User: The target is a YciI family protein from Pantoea.

Target sequence: MLYAITLTYLHNQDELAHHTAGHKKWLADNIVSGNIIFAGPRVDGTGGYILANYPDDDAVKIALSEDPFILHNLVSVQTDAVIAAIAAEPFASHWAKEAVSLSIK

Starting binder sequence: SLSEEELRLLERLFEHFIERKPRFRELFERFRRDPGSDELVREFRRALLERFARNRGEFGRRVRRILRAASEEDIRRALLRVLER

Predicted starting complex, target first:
């Protein structure tokens, strides 16, 4: 199942720099495991966005519990479970096998 | 006693940390050899509570609430499910 994950910075952001390396490692580990598809800062500067693939809500919450930003209460988290109904072929073959797959030109 | 949903969450939490953390892995190897041990069950509960002690979010509060409400047999049952996998 796909999850759209929004991280929003909380107050008292001085501590973020202390945990940036750990956050990046957590992202990398979960990308290598095939769970996180991509992550990046939101353009408005309010936090980050993660698109991920996990079997269910509990799996994503357990994985998120190990992110240093979440562990140290530096961000709030919103997760939305998404059914991939239609996707471009490169994405569909890797992360959305049940979607209608469309080839990009 | 815990609901099936709560018990399944404990099972997944233990499986996750057994795979990733040396302390949980060592405890689990001892549990494989002595699944009837009440001491090991208490050590697992303590280790997981410590893991979530400072997690102030809704999920961390839920995990702590479940661990505190769980009987030792609930904890053992979750660990036995991991063992059967």

Structures and outcomes alike are computed here: each result is a predicted change in binding, not one measured in a laboratory.

First mutant: Lys21 sits in a loop of the binder and forms a salt bridge with target Glu66. Does asparagine in place of Lys21 improve binding, or is it a liability?

Expert: Neither; it's predicted to be neutral, so the template stays as it was. Asn21 has no steady contact with the target, and the salt bridge to Glu66 is gone. Elsewhere, binder Arg12 gains a salt bridge with target Asp58 while binder Arg62 loses its own. That exchange may help explain the even result.

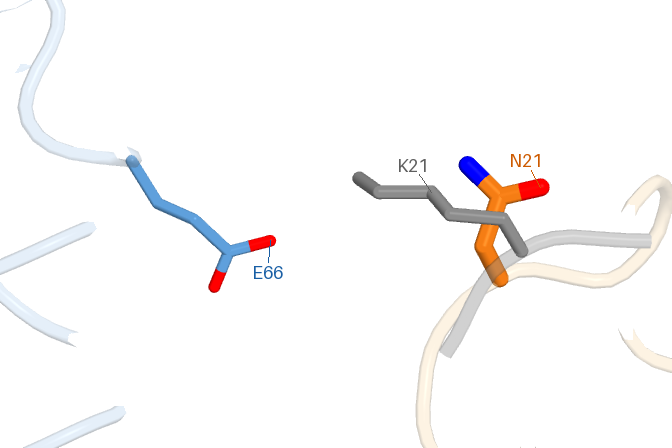
Close-up of asparagine in place of Lys21, with the old side chain gray, the new one orange and target Glu66 blue. The close-ups each come from a single predicted structure, whose polar contacts are dashed; some don't hold up in repeat predictions, and the text doesn't count them.

User: Next, Phe59 in the binder's fourth helix, which lies against target Lys61, Ile62 and Ser65. Hypothetically, would tryptophan in place of Phe59 make this binder worse at binding the target or better?

Expert: Worse, by prediction, and the template is kept. The model finds no placement of this mutant that it trusts, so new contacts can't be read. One possible reason is size: tryptophan is bulkier than phenylalanine and may not fit the space here.

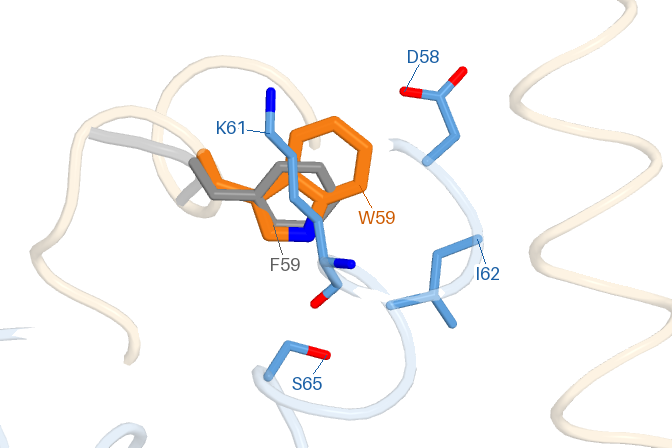
Close-up of tryptophan in place of Phe59, with target Asp58, Lys61, Ile62 and Ser65 drawn.

User: Take the same position in the other direction, with the template's Phe59 still against Lys61, Ile62 and Ser65. Does threonine in place of Phe59 impair binding of this binder to the target?

Expert: No, it's predicted to improve binding, and by a large margin. Thr59 becomes part of the template. It touches only Ser65, but binder Arg12 now lies against target Pro55 and Asp56, and binder His16 reaches Ala63. Lys21 loses its salt bridge with Glu66, and Phe52 and Arg56 also give up contacts. A smaller side chain may let the first helix settle better, which would also fit the poor result with tryptophan.

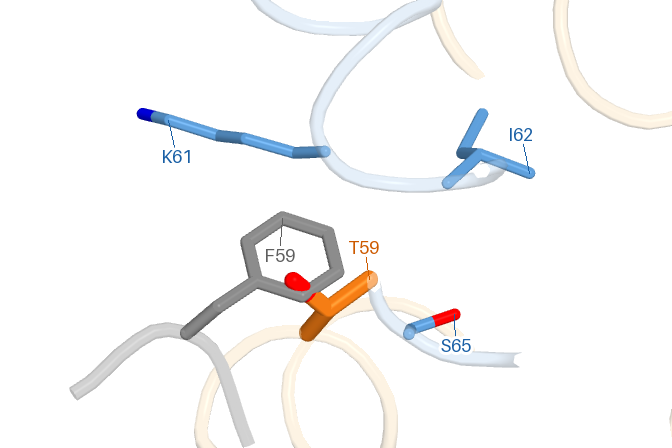
Close-up of threonine in place of Phe59, with target Lys61, Ile62 and Ser65 drawn.

User: Back to loop residue Lys21, which in the new template only grazes target Asp29 and Glu66. In which direction does glutamine in place of Lys21 push binding?

Expert: Downward, the prediction says, so Lys21 stays. Gln21 makes no steady contact with the target. Glutamine is polar but uncharged, so it can't offer the attraction that lysine has for two nearby acids. That is only a partial explanation, since uncharged asparagine came out neutral in the earlier template.

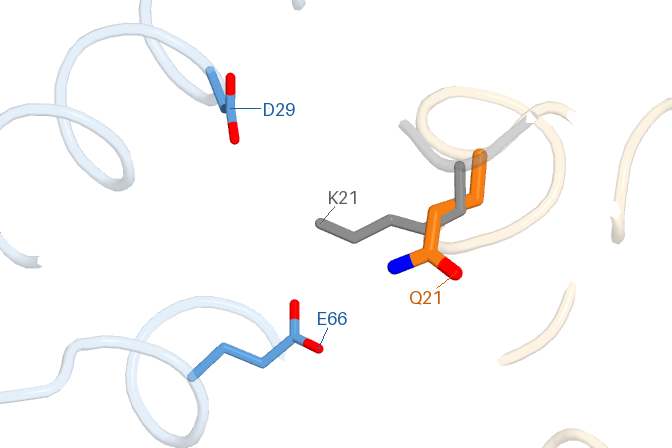
Close-up of glutamine in place of Lys21, with target Asp29 and Glu66 drawn.

User: Now Arg12 in the first helix. It lies against target Pro55 and Asp56 and forms a salt bridge with Asp56. What happens to affinity for the target when methionine replaces Arg12?

Expert: Affinity is predicted to fall sharply, and the template keeps its arginine. No trustworthy placement comes out for the mutant, so its contacts remain unknown. The likely reason is charge: methionine can't form a salt bridge with Asp56.

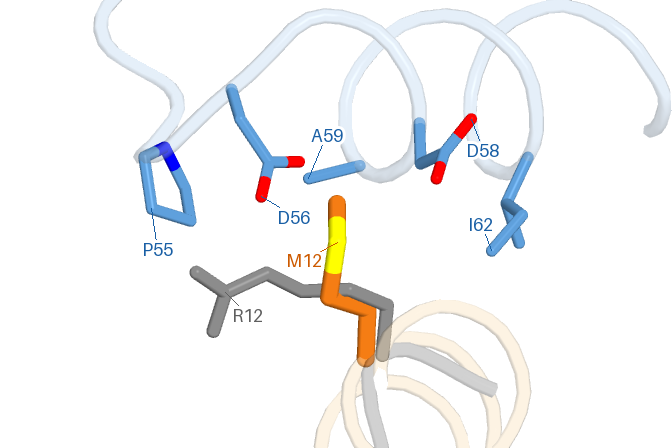
Close-up of methionine in place of Arg12, laid onto the earlier design's pose, with target Pro55, Asp56, Asp58, Ala59 and Ile62 drawn.

User: Phe52, in the third helix, makes only light contact with target Ser65. Claim: the mutant with tyrosine in place of Phe52 and the template bind the target about equally. True or false?

Expert: True, about equally, as far as the prediction can tell. The swap isn't carried forward. Tyr52 does gain a hydrogen bond to Ser65, and the backbone of binder Arg56 pairs with that of target Leu71. However, binder Arg20 loses hydrogen bonds to target Asn30 and Ser33, so the gains may simply be offset.

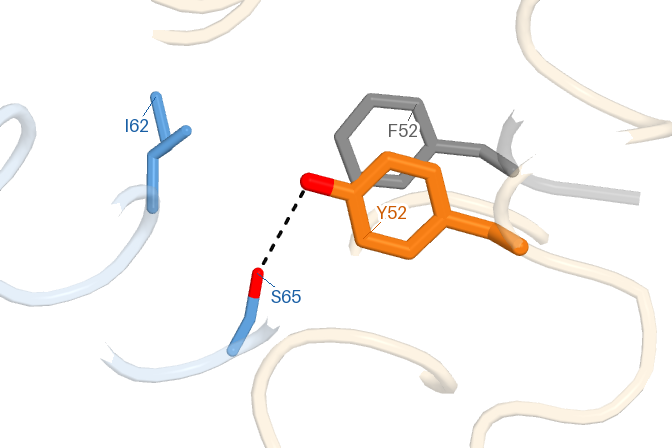
Close-up of tyrosine in place of Phe52, with target Ile62 and Ser65 drawn.

User: Lys21 again, still brushing target Asp29 and Glu66. Does glutamate in place of Lys21 improve binding, or is it a liability?

Expert: It's a liability, and a large one by prediction; the template is unchanged. The modelled complex isn't reliable enough to list contacts. Charge offers a plausible reason: glutamate puts a negative group near two negative target residues, where lysine was positive.

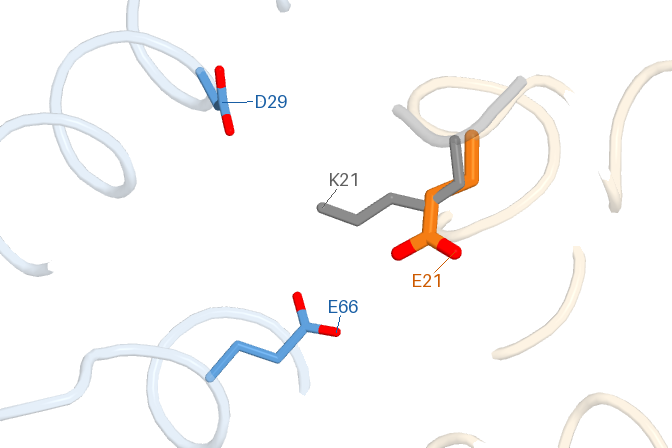
Close-up of glutamate in place of Lys21, with target Asp29 and Glu66 drawn.

User: Then the shorter acid, with Lys21 in the same light contact with Asp29 and Glu66. Hypothetically, would aspartate in place of Lys21 make this binder worse at binding the target or better?

Expert: Worse, according to the prediction, though the drop is smaller than with glutamate. Lys21 remains in the template. Asp21 has no steady contact with the target. The same inference applies: a negative charge is poorly matched to this acidic patch.

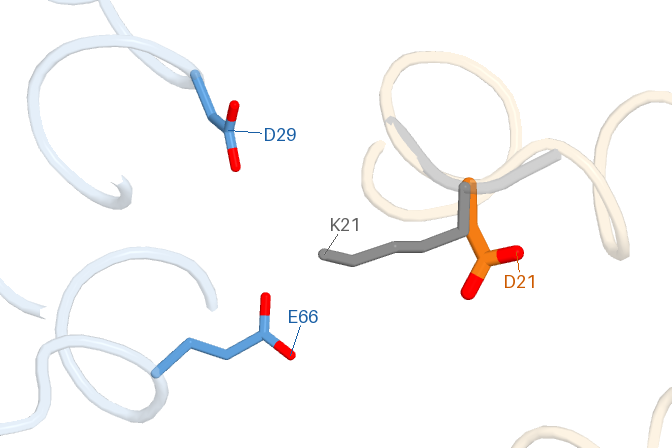
Close-up of aspartate in place of Lys21, with target Asp29 and Glu66 drawn.

User: Leu9, near the start of the first helix, rests on target Asp58 and Ile62. Does glutamate in place of Leu9 impair binding of this binder to the target?

Expert: Yes, binding is predicted to be badly impaired, and Leu9 is kept. No dependable pose is available to show where the new side chain goes. Glutamate is charged where leucine was greasy, so it would suit Ile62 poorly, and its negative charge should be repelled by Asp58.

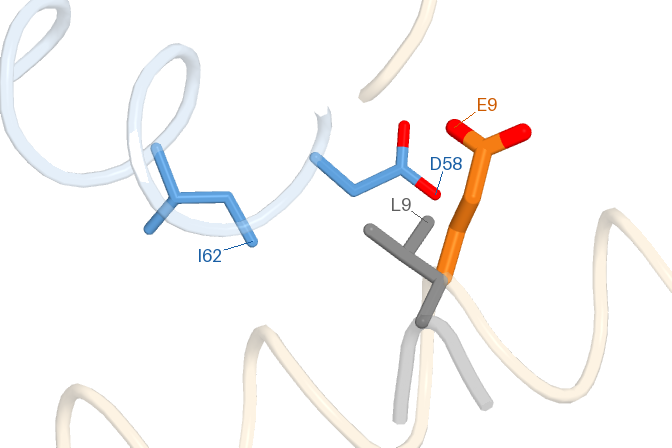
Close-up of glutamate in place of Leu9, with target Asp58 and Ile62 drawn.

User: One turn further along that helix, Leu13 lies against target Ile62. In which direction does serine in place of Leu13 push binding?

Expert: Nowhere; it's predicted to stay put, and so does the template. Ser13 hardly meets Ile62. Around it, binder Arg12 reaches target Asp58 and Ala59, and Thr59 now lies against Ile62, but His16 loses its hydrogen bond to Glu66 and Arg62 its salt bridge with Asp58. Serine's polarity is a weak match for Ile62, and the neighbors' gains may make up for it.

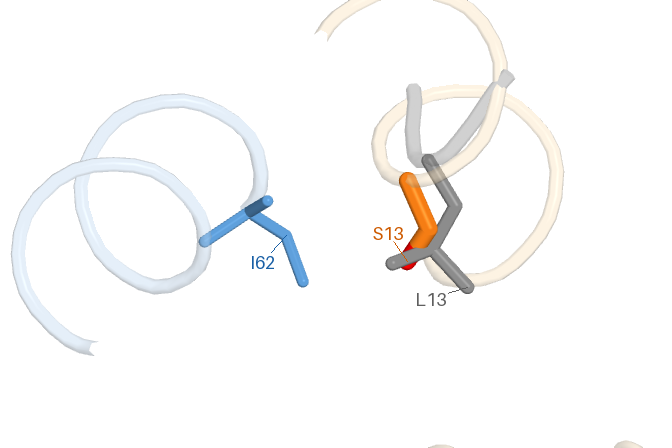
Close-up of serine in place of Leu13, with target Ile62 drawn.

User: His16, also in the first helix, packs against target Ile62 and Ala63 and hydrogen-bonds to Glu66. What happens to affinity for the target when tyrosine replaces His16?

Expert: Affinity is predicted to rise, and Tyr16 joins the template. Tyr16 keeps its contact with Ile62 and Ala63 and now lies against Glu66 too, although the hydrogen bond to Glu66 is no longer seen. The larger aromatic ring probably covers more of this mostly nonpolar surface.

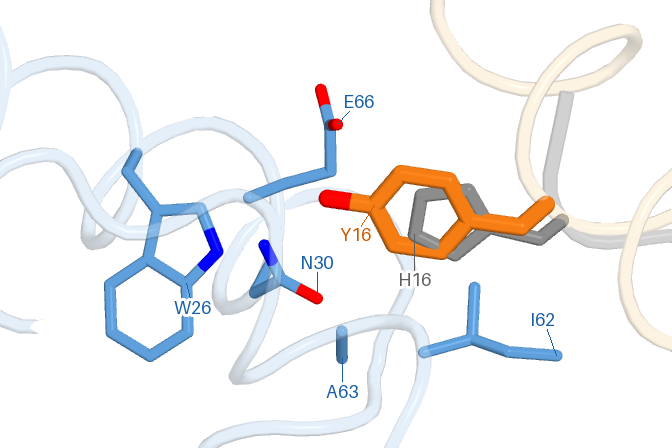
Close-up of tyrosine in place of His16, with target Trp26, Asn30, Ile62, Ala63 and Glu66 drawn.

User: Gly57 is in the loop before the fourth helix and has no steady contact with the target. Claim: the mutant with serine in place of Gly57 and the template bind the target about equally. True or false?

Expert: True, about equally, by prediction, and Gly57 stays. Ser57 does touch target Ile70. Binder Arg8 also gains a salt bridge with Asp56, and Arg56 gains hydrogen bonds to Leu71 and to the backbone of His72. Those contacts would suggest a gain, so they don't explain the flat result.

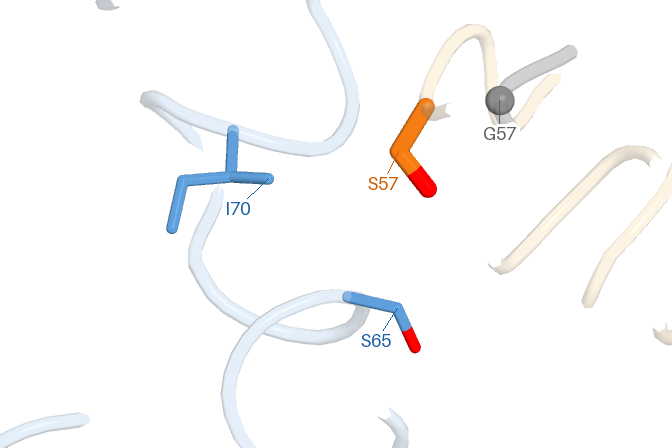
Close-up of serine in place of Gly57, with target Ser65 and Ile70 drawn.

User: Return to Leu13, which still packs on target Ile62. Does alanine in place of Leu13 improve binding, or is it a liability?

Expert: It's predicted to improve binding, so Ala13 enters the template. Ala13 still packs on Ile62. Nearby, Arg12 now touches Asp58, and Thr59 reaches Lys61 and Ile62, while Arg62 loses its salt bridge with Asp58. Alanine is small yet nonpolar, which may give the neighbors room and still suit Ile62. Serine, also small but polar, brought no gain, though it was tried before Tyr16 was in place.

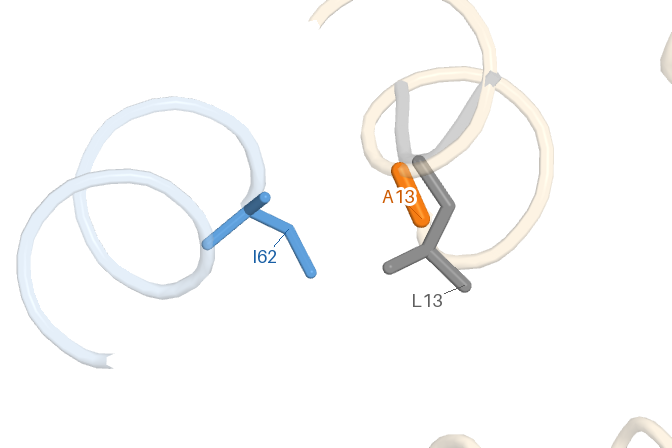
Close-up of alanine in place of Leu13, with target Ile62 drawn.

User: Arg46 is in the third helix and has no steady contact with the target. Hypothetically, would glutamate in place of Arg46 make this binder worse at binding the target or better?

Expert: Neither better nor worse, the prediction suggests, and the template keeps Arg46. Glu46 has no steady contact either. Even a reversal of charge seems to matter little this far from the target.

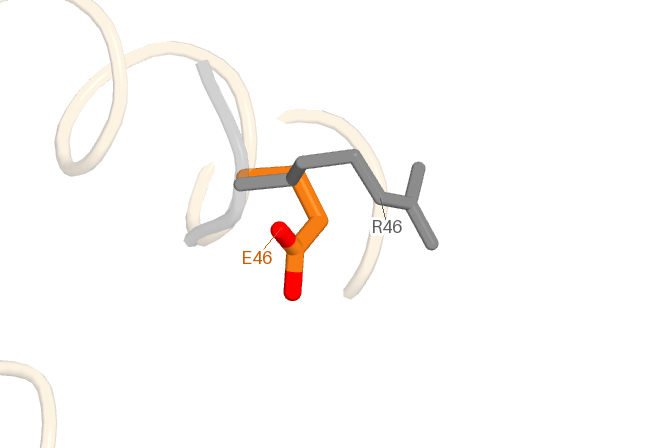
Close-up of glutamate in place of Arg46, with no target residue close enough to be drawn.

User: Lys21 now only skims target Asp29. Does arginine in place of Lys21 impair binding of this binder to the target?

Expert: No; binding is predicted to be left intact, but the swap isn't adopted. Arg21 ends up near target Lys25, a like charge, while binder Arg62 is no longer crowded by target Lys61. Arginine keeps lysine's positive charge, which probably explains why so little changes.

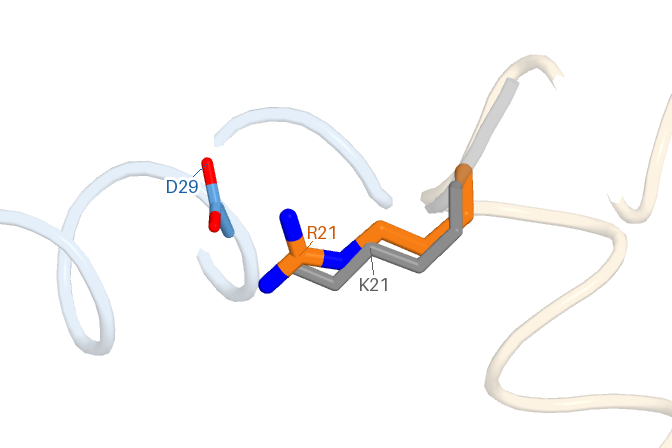
Close-up of arginine in place of Lys21, with target Asp29 drawn.

User: Arg20, toward the end of the first helix, hydrogen-bonds to target Asn30, Ser33 and Asn35. In which direction does proline in place of Arg20 push binding?

Expert: Downward, and steeply, in the prediction; Arg20 stays. The mutant has no pose firm enough to interpret. Proline can't supply arginine's hydrogen bonds, and it tends to disrupt helices, so either effect could be responsible.

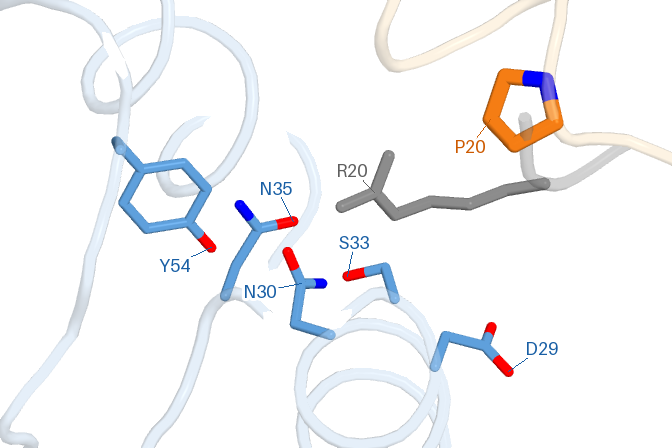
Close-up of proline in place of Arg20, laid onto the earlier design's pose, with target Asp29, Asn30, Ser33, Asn35 and Tyr54 drawn.

User: Arg32 is in the second helix, without steady contact with the target. What happens to affinity for the target when glutamate replaces Arg32?

Expert: Affinity is predicted to hold steady, and the template is unchanged. Glu32 doesn't touch the target either, so the swap probably has little to act on at the interface.

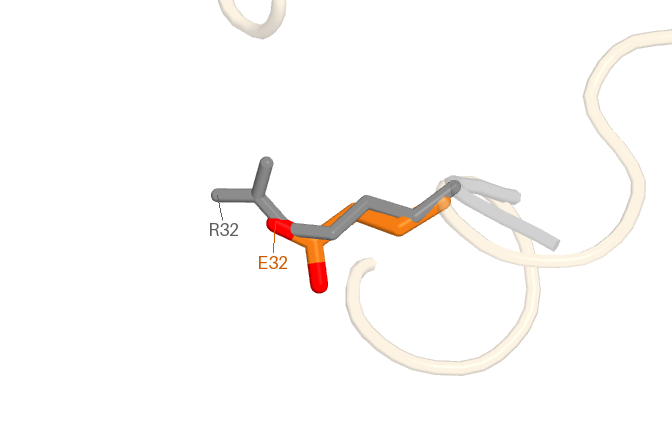
Close-up of glutamate in place of Arg32, with no target residue close enough to be drawn.

User: Asn55, in the loop before the fourth helix, hydrogen-bonds to the backbone of target Ser65 and packs on Leu71. Claim: the mutant with phenylalanine in place of Asn55 and the template bind the target about equally. True or false?

Expert: False; the mutant is predicted to bind far worse, and Asn55 is retained. Phe55 packs on Ser65, Glu66 and Leu71, and both Tyr16 and Lys21 pick up contacts with Glu66. Yet the hydrogen bond to Ser65's backbone is gone, as is Thr59's contact with Ser65. Phenylalanine's side chain can't form that hydrogen bond, which may outweigh the added packing.

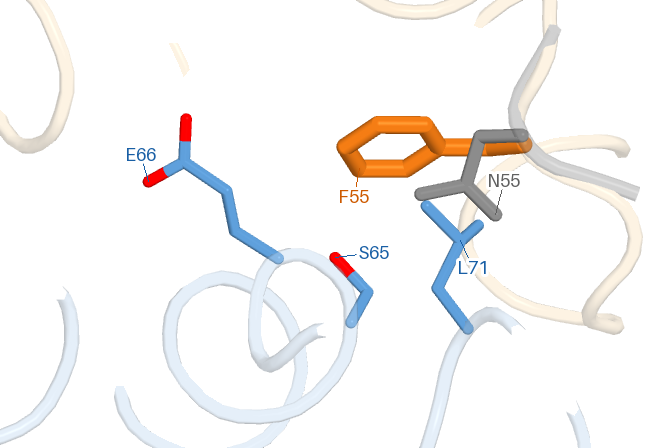
Close-up of phenylalanine in place of Asn55, with target Ser65, Glu66 and Leu71 drawn.

User: Which design ends up best, and what does this target want from a binder?

Expert: The best is the template as it now stands, with Thr59, Tyr16 and Ala13. It is predicted to bind far better than the starting design.

Final binder sequence: SLSEEELRLLERAFEYFIERKPRFRELFERFRRDPGSDELVREFRRALLERFARNRGETGRRVRRILRAASEEDIRRALLRVLER

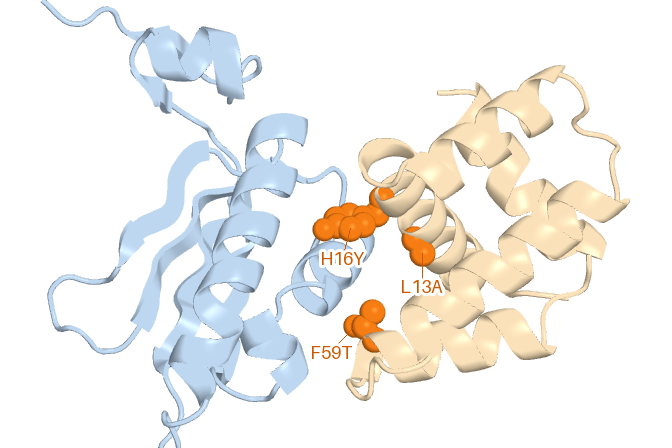
The whole final complex, with the target pale blue, the binder pale orange and the side chains that differ from the start shown as orange spheres.

The predictions favor a first helix that carries most of the interface. Facing target Ile62, they favor a greasy Leu9, a small nonpolar residue at 13 and a broad aromatic at 16. Arg12 should keep its positive charge for Asp56, and Arg20 its hydrogen bonds to Asn30, Ser33 and Asn35.

Beyond that helix, position 59 favors small threonine over bulky aromatics, and position 55 favors asparagine, which can bond to Ser65's backbone. At 21, near Asp29 and Glu66, a positive charge is the safe choice: both acids are predicted to hurt, while the uncharged swaps gave mixed results in different templates.

What to avoid is negative charge at 9 or 21, proline at 20, and the loss of polar groups at 12 or 55. Positions 32 and 46, away from the target, appear tolerant of a charge swap.